The target is an HxlR family DNA-binding transcriptional regulator from Chitinophaga.

Target sequence: METATCTDKCRTVMPAAEDALYIIAGKWKVRIIIALASGDKRFNELQRTLTGISARVLSNELKDLELNGLVSRKTLDNGTVLYVRNAYADSLRNVMHELVQWGIGHKEKIRNREI

Starting binder sequence: SPSPEESRQAMIGQLAELDRLMKAGDDAGFKKLAEEFLASLKRLAKDPKFAPVVEEMSQRLFQNEPLVDHFMDSLDVQDQREAGATMVDAFL

The two are predicted to dock like this:
């Protein structure tokens, strides 16, 4: 693979890719989005699903996901807070498909000593 | 044909057996059951009535990290691709 010299156009493309990687490469953010696919959850329910996550890390990750429009908070009349996966999270589907397929192929090439 | 709840219960049982076979080191038994489990996921994924079952089974598998890693490693590459696609579609 030969990479082209980065130009002014690369300066706008690279920050976009870095923003996407911030969400996808993190240990917990994608797992949180996936955990919410089965329905709205309270904080403790999420923590229980995500074995090994601390309350502080989960809180920070949820704040980041809210800022990025992927998760919302919903406060019920009785004061219960639920975390909700926004429809915007569906936009990650094709990205995740390509990453998973590339990773499977890459691992197979390594296993077969093709690289 | 099995109802969604009957399919759900059968597949929960399969996941428990996969976990047992992994811990017992029974690689041949694990691979055979993993292929059957994947075939069930793919078949159910074609019918919207079963979408919640496919999502739940994908969740249970994916969130059990040792199990999903072993599951993927037991499959040939084509089955790995199909399993990955099925789980991503279930989640996103």
């Amino acid at each position: 693979m030969e990479t082209a010299t980065c130009t002014d156009k690369c300066r706008t493309v690279m920050p976009a890719a870095e923003d996407a990687l911030y969400i996808i490469a993190g240990k917990w953010k994608v797992r949180i989005i996936i955990a919410l696919a089965s329905g709205d959850k309270r904080f403790n329910e999420l923590q229980r699903t995500l074995t090994g996550i601390s309350a502080r890390v989960l809180s920070n990750e949820l704040k980041d996901l809210e800022l990025n429009g992927l998760v919302s908070r919903k406060t019920l009349d009785n004061g219960t807070v639920l975390y909700v996966r926004n429809a915007y999270a569906d936009s990650l589907r094709n990205v995740m498909h390509e990453l998973v397929q590339w990773g499977i192929g890459h691992k197979e090439k390594i296993r077969n000593r093709e690289i | 044909s099995p109802s969604p709840e009957e399919s759900r219960q059968a597949m929960i049982g399969q996941l428990a057996e996969l976990d047992r076979l992994m811990k017992a080191g029974d690689d041949a038994g694990f691979k055979k059951l993993a292929e059957e489990f994947l075939a069930s996921l793919k078949r159910l994924a074609k019918d919207p009535k079963f979408a919640p079952v496919v999502e739940e089974m994908s969740q249970r598998l994916f969130q059990n990290e040792p199990l999903v890693d072993h599951f993927m490693d037991s499959l040939d590459v084509q089955d790995q691709r199909e399993a990955g696609a099925t789980m991503v579609d279930a989640f996103l």

All structures and binding effects described here are predicted by computation, and none has been measured in a laboratory.

## Trial 1: F91H

The mutation F91H, in the binder's fifth helix, is predicted to be harmful. Phe91 rests against the target's Ile34, and its backbone forms a hydrogen bond with target Arg85. Histidine still reaches Ile34, but the hydrogen bond disappears, as does a contact between binder Gln63 and target Thr49. A smaller, more polar ring is probably a poorer partner for isoleucine's hydrocarbon side chain. The starting design remains the baseline, the best design so far, to which the next mutation is applied.

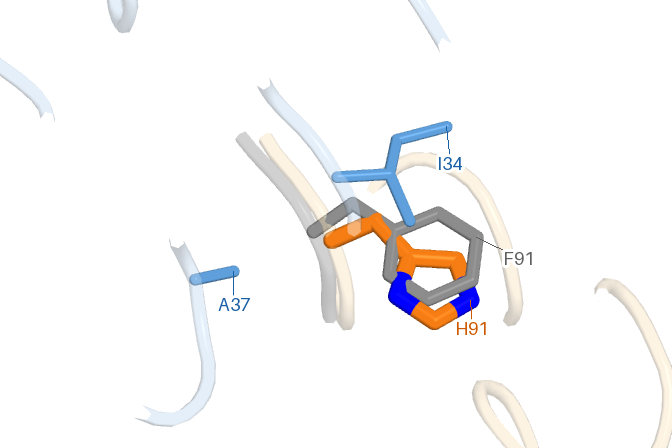
F91H beside target Ile34 and Ala37, with the old side chain in gray, the new one in orange and the target's residues in blue. Each close-up shows one of several predicted models, with close polar atoms joined by dashes; the discussion ignores those that don't recur across predictions.

## Trial 2: V88I

With V88I, also in helix 5, computed binding stays about the same. Binder Val88 lies against Met96 and His97 on a target helix. Isoleucine, one carbon larger, keeps those neighbors and extends to target Val100. The added contact brings no evident benefit, so valine stays.

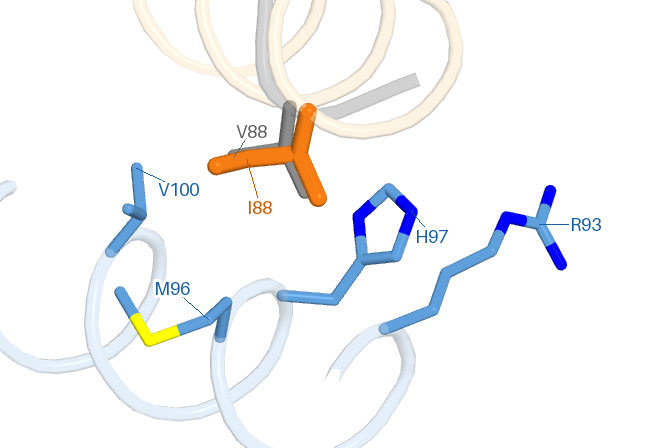
V88I with target Arg93, Met96, His97 and Val100.

## Trial 3: F91R

Computed binding goes down sharply with F91R. Whereas phenylalanine sits against target Ile34, the arginine cannot be placed reliably, so there are no new contacts to interpret. A flexible, charged side chain is plausibly costly to bury beside a nonpolar one. Together with the histidine result, this suggests that binder position 91 prefers a hydrophobic residue, and Phe91 is retained.

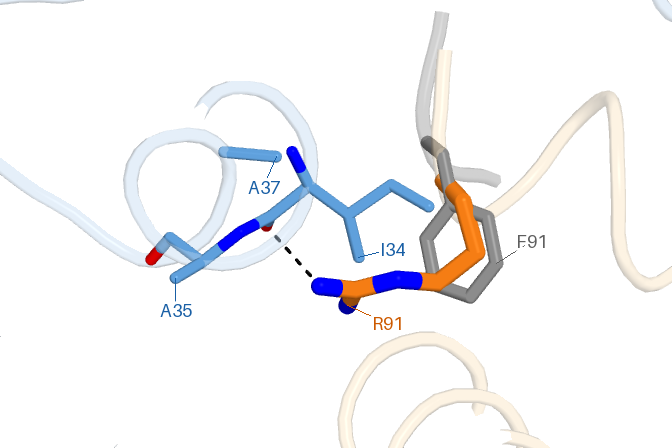
F91R near target Ile34, Ala35 and Ala37.

## Trial 4: F62V

F62V, in the binder's third helix, is predicted to be harmless. Phe62 touches target Arg31 and Ile34, while the shorter valine makes no lasting contact with the target. The ring therefore seems to contribute little, even though it shares Ile34 with the more sensitive binder Phe91. With nothing gained, the baseline is unchanged.

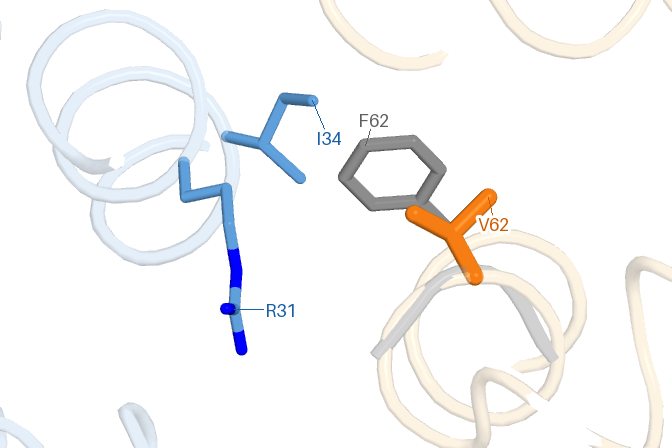
F62V alongside target Arg31 and Ile34.

## Trial 5: E55L

The modelled interface improves with E55L, in helix 3. Binder Glu55 lies against target Ala37 and Ser38 and hydrogen-bonds to the backbone of Ser38. Leucine gives up that bond but still covers both residues. One helical turn away, binder Gln59 gains a hydrogen bond to Ser38 and stops packing against target Ile34.

A likely explanation is that leucine suits the methyl group of Ala37 and avoids the cost of stripping water from a charged carboxylate. E55L is carried forward into the new baseline.

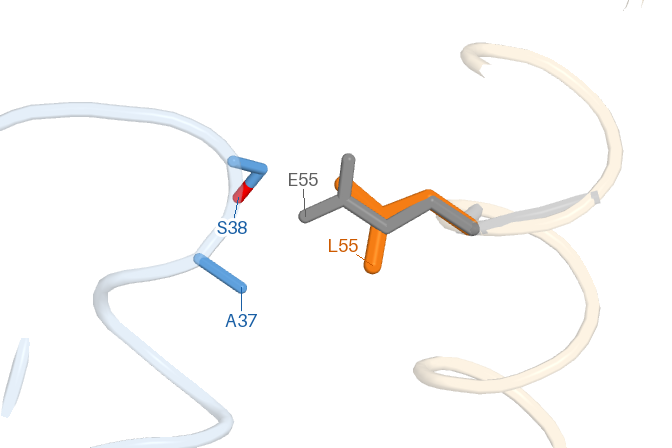
E55L next to target Ala37 and Ser38.

## Trial 6: L55S

The L55S variant is predicted to bind more weakly than the new baseline. Serine does not maintain leucine's contacts with target Ala37 and Ser38, and binder Gln59 loses its hydrogen bond to Ser38. This side chain appears too short and polar to cover the patch, so Leu55 stays.

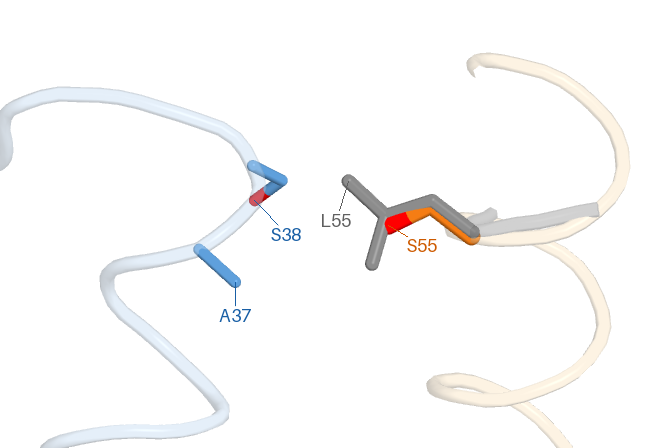
L55S with target Ala37 and Ser38.

## Trial 7: P52A

P52A, earlier in helix 3, makes no appreciable difference to computed binding. Neither proline nor alanine holds a stable contact with the target here. Alanine generally suits a helix better than proline does, but any such advantage goes unseen in this comparison, and the mutation is not kept.

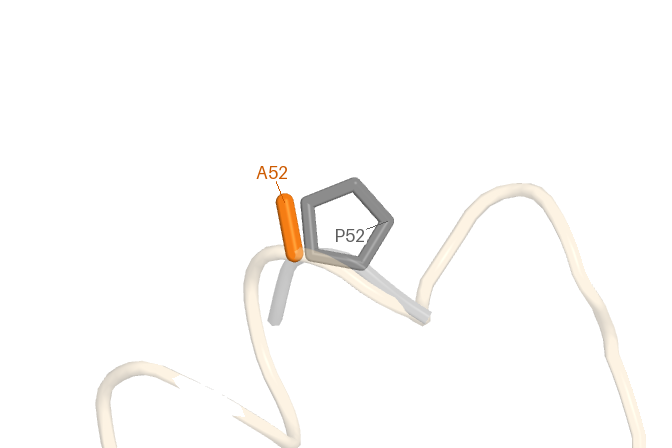
P52A, with no target residue close enough to be drawn.

## Trial 8: L55W

L55W is computed to be strongly unfavorable. Tryptophan meets target Ala37 and Ser38 just as leucine does, but contacts elsewhere suffer. Binder Gln59 loses its hydrogen bonds to target Ser38 and the Ile34 backbone, and the binder's terminal Leu92 separates from the target residue that is also numbered Leu92. Losses this far apart suggest that the bulky ring shifts how the whole binder sits. The baseline keeps leucine.

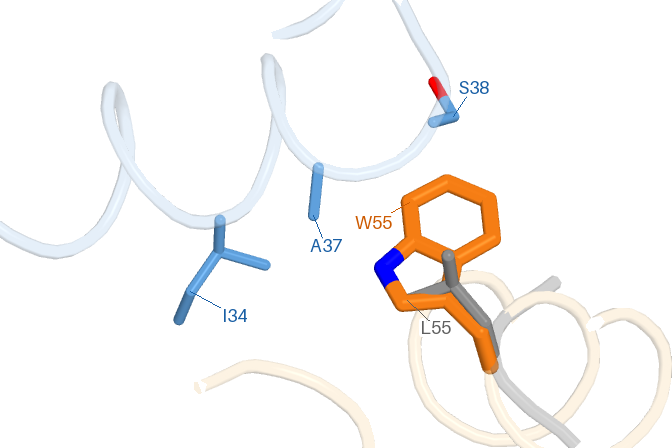
L55W beside target Ile34, Ala37 and Ser38.

## Trial 9: Q59K

With Q59K, in helix 3, the modelled interface deteriorates. Binder Gln59 hydrogen-bonds to target Ser38 and the backbone of Ile34. Lysine keeps only the Ser38 bond and brings its positive charge close to target Lys41, while binder Arg81 loses contact with target Ile104. Repulsion between the lysines is a plausible cause, and a reminder to check the charges surrounding a site. Gln59 is retained.

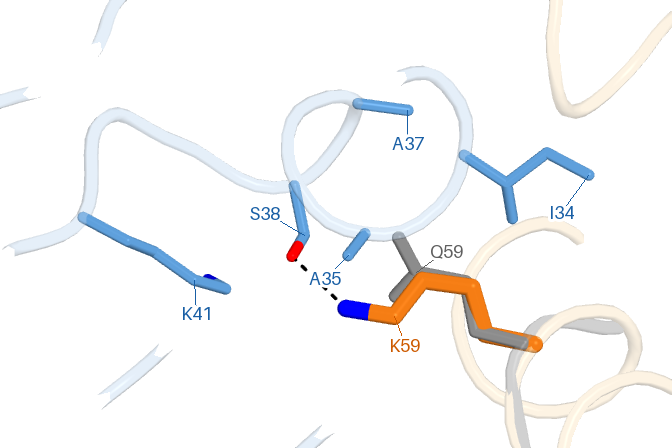
Q59K among target Ile34, Ala35, Ala37, Ser38 and Lys41.

## Trial 10: L55F

The binder carrying L55F is predicted to bind much more weakly. Phenylalanine preserves the contacts with target Ala37 and Ser38, yet the bond from binder Gln59 to Ser38 is lost, along with the contact between the Leu92 residues of the two chains. The resemblance to tryptophan suggests that hydrophobicity is not enough at position 55: a branched, medium-sized side chain seems to fit where a rigid ring does not. Leu55 remains in the baseline.

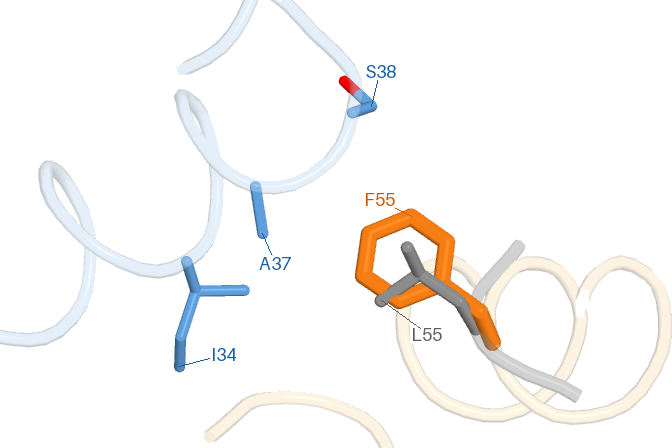
L55F near target Ile34, Ala37 and Ser38.

## Trial 11: V88I with Leu55

Applied to the baseline that contains Leu55, V88I is computed to be neutral. As before, isoleucine adds target Val100 to valine's contacts with Met96 and His97. Valine apparently supplies enough hydrophobic surface already, and it is kept.

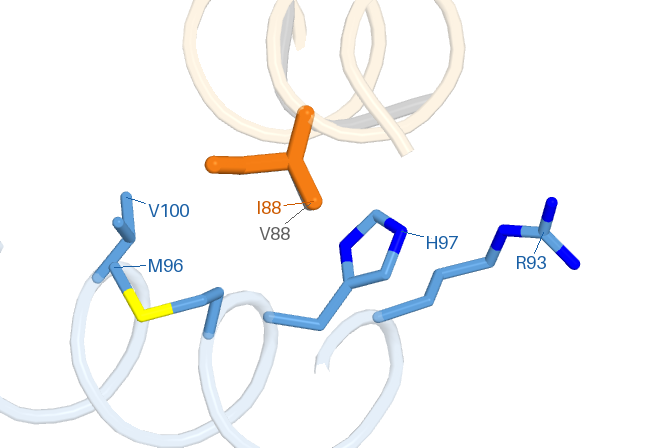
V88I in the Leu55 design, with target Arg93, Met96, His97 and Val100.

## Trial 12: Q59G

Computed binding holds roughly steady with Q59G. Glycine loses glutamine's hydrogen bonds to target Ile34 and Ser38 and makes no persistent contact of its own. Meanwhile, binder Gln63 gains a hydrogen bond to the backbone of target Arg31, and binder Glu65 comes to rest against that arginine.

The new contacts may compensate, or the glutamine's bonds may be worth little. Either way, removing the side chain is tolerated where lysine is not, which supports charge repulsion as the explanation for Q59K. The baseline still carries Gln59.

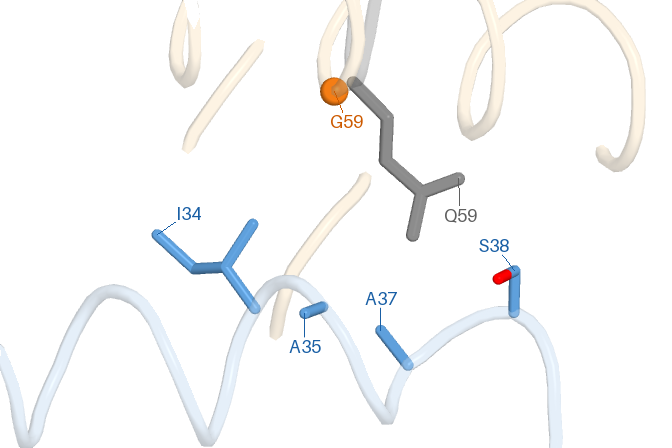
Q59G beside target Ile34, Ala35, Ala37 and Ser38.

## Trial 13: D73E

D73E, in the binder's fourth helix, is predicted to be harmless. Asp73 forms a salt bridge with target Lys107, whereas the longer glutamate only grazes that lysine. The pairing may add little because water competes well for charged groups. Aspartate stays in place.

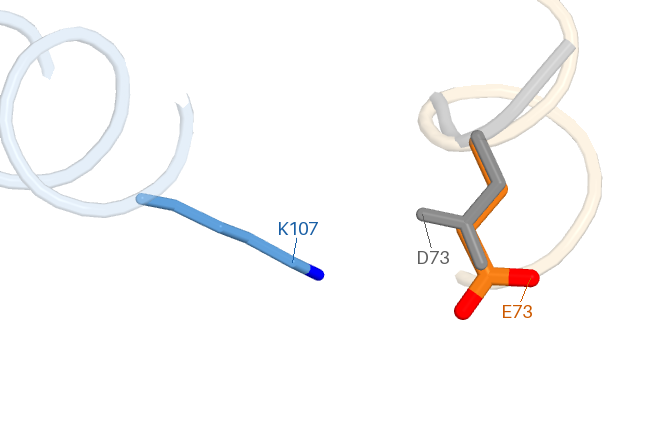
D73E with target Lys107.

## Trial 14: Q63F

Computed binding goes up with Q63F, in helix 3. In the baseline, Gln63 offers only a hydrogen bond to target Arg31. Phenylalanine trades that bond for a snug position among target Arg31, Ile34, Ala35, Thr49 and Leu50.

These residues present a largely nonpolar surface, including threonine's methyl group and the hydrocarbon stretch of arginine. Covering it with an aromatic ring is probably worth more than the lost polar interaction. Q63F joins E55L in the baseline.

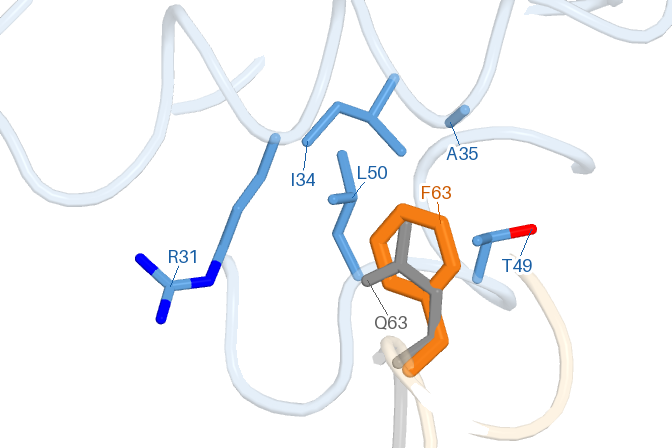
Q63F among target Arg31, Ile34, Ala35, Thr49 and Leu50.

## Trial 15: V88I with Leu55 and Phe63

On this baseline, V88I again leaves predicted binding essentially unchanged. Isoleucine reaches target Val100 as well as Met96 and His97. Nearby, target Arg93 changes partners, losing a salt bridge with binder Asp89 and gaining a hydrogen bond to the backbone of binder Leu92. The rearrangement yields no clear net gain, so Val88 is retained.

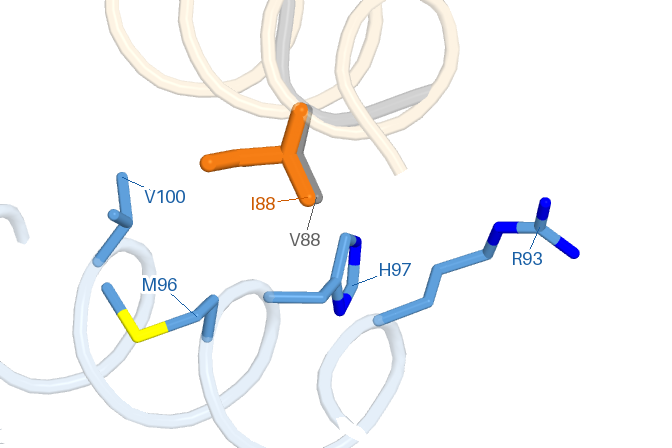
V88I in the Leu55 and Phe63 design, with target Arg93, Met96, His97 and Val100.

## Trial 16: R81H

R81H, in helix 5, is computed to be neither favorable nor unfavorable. Binder Arg81 lies against target Gln101 and Ile104, hydrogen-bonding to Gln101 through both its side chain and its backbone. Histidine preserves all of this except the bond to the backbone of Gln101, and the backbone of binder Leu92 gains a bond to target Arg93. Arginine's length and charge thus seem dispensable when another polar residue can do similar work. The mutation is not carried forward.

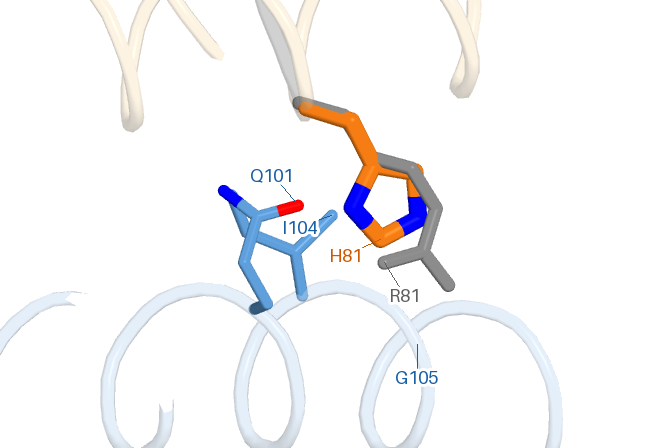
R81H next to target Gln101, Ile104 and Gly105.

## The best design and what the target favors

The best design overall combines E55L and Q63F. It is predicted to bind far more tightly than the starting design, and its interface is modelled with confidence.

Final binder sequence: SPSPEESRQAMIGQLAELDRLMKAGDDAGFKKLAEEFLASLKRLAKDPKFAPVVLEMSQRLFFNEPLVDHFMDSLDVQDQREAGATMVDAFL

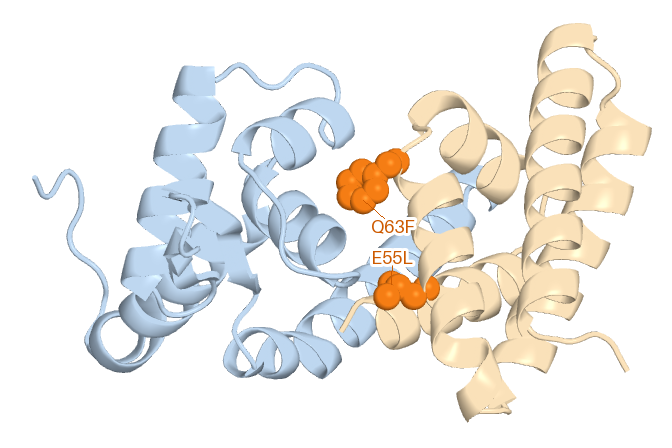
The whole final complex, with the target in pale blue, the binder in pale orange and the side chains that differ from the start as orange spheres.

The predictions favor well-fitted hydrophobic side chains around the target helix bearing Arg31, Ile34, Ala35 and Ala37, with binder positions 55, 63 and 91 mattering most among those tested. Position 55 does best with leucine against target Ala37 and Ser38: glutamate and serine fare worse, and aromatic rings much worse. Position 63 favors phenylalanine over glutamine, spanning from that helix to target Thr49 and Leu50. Position 91 favors phenylalanine against target Ile34, where histidine and especially arginine are predicted to weaken binding.

Elsewhere the modelled binder is more forgiving. Position 59 accepts glutamine or glycine, though a positive charge near target Lys41 is best avoided. Position 62 tolerates phenylalanine or valine, 73 aspartate or glutamate, 81 arginine or histidine, and 88 valine or isoleucine. For this target, the predictions favor keeping charge off the nonpolar patches and matching each hydrophobic side chain to the space available, even at the cost of a hydrogen bond.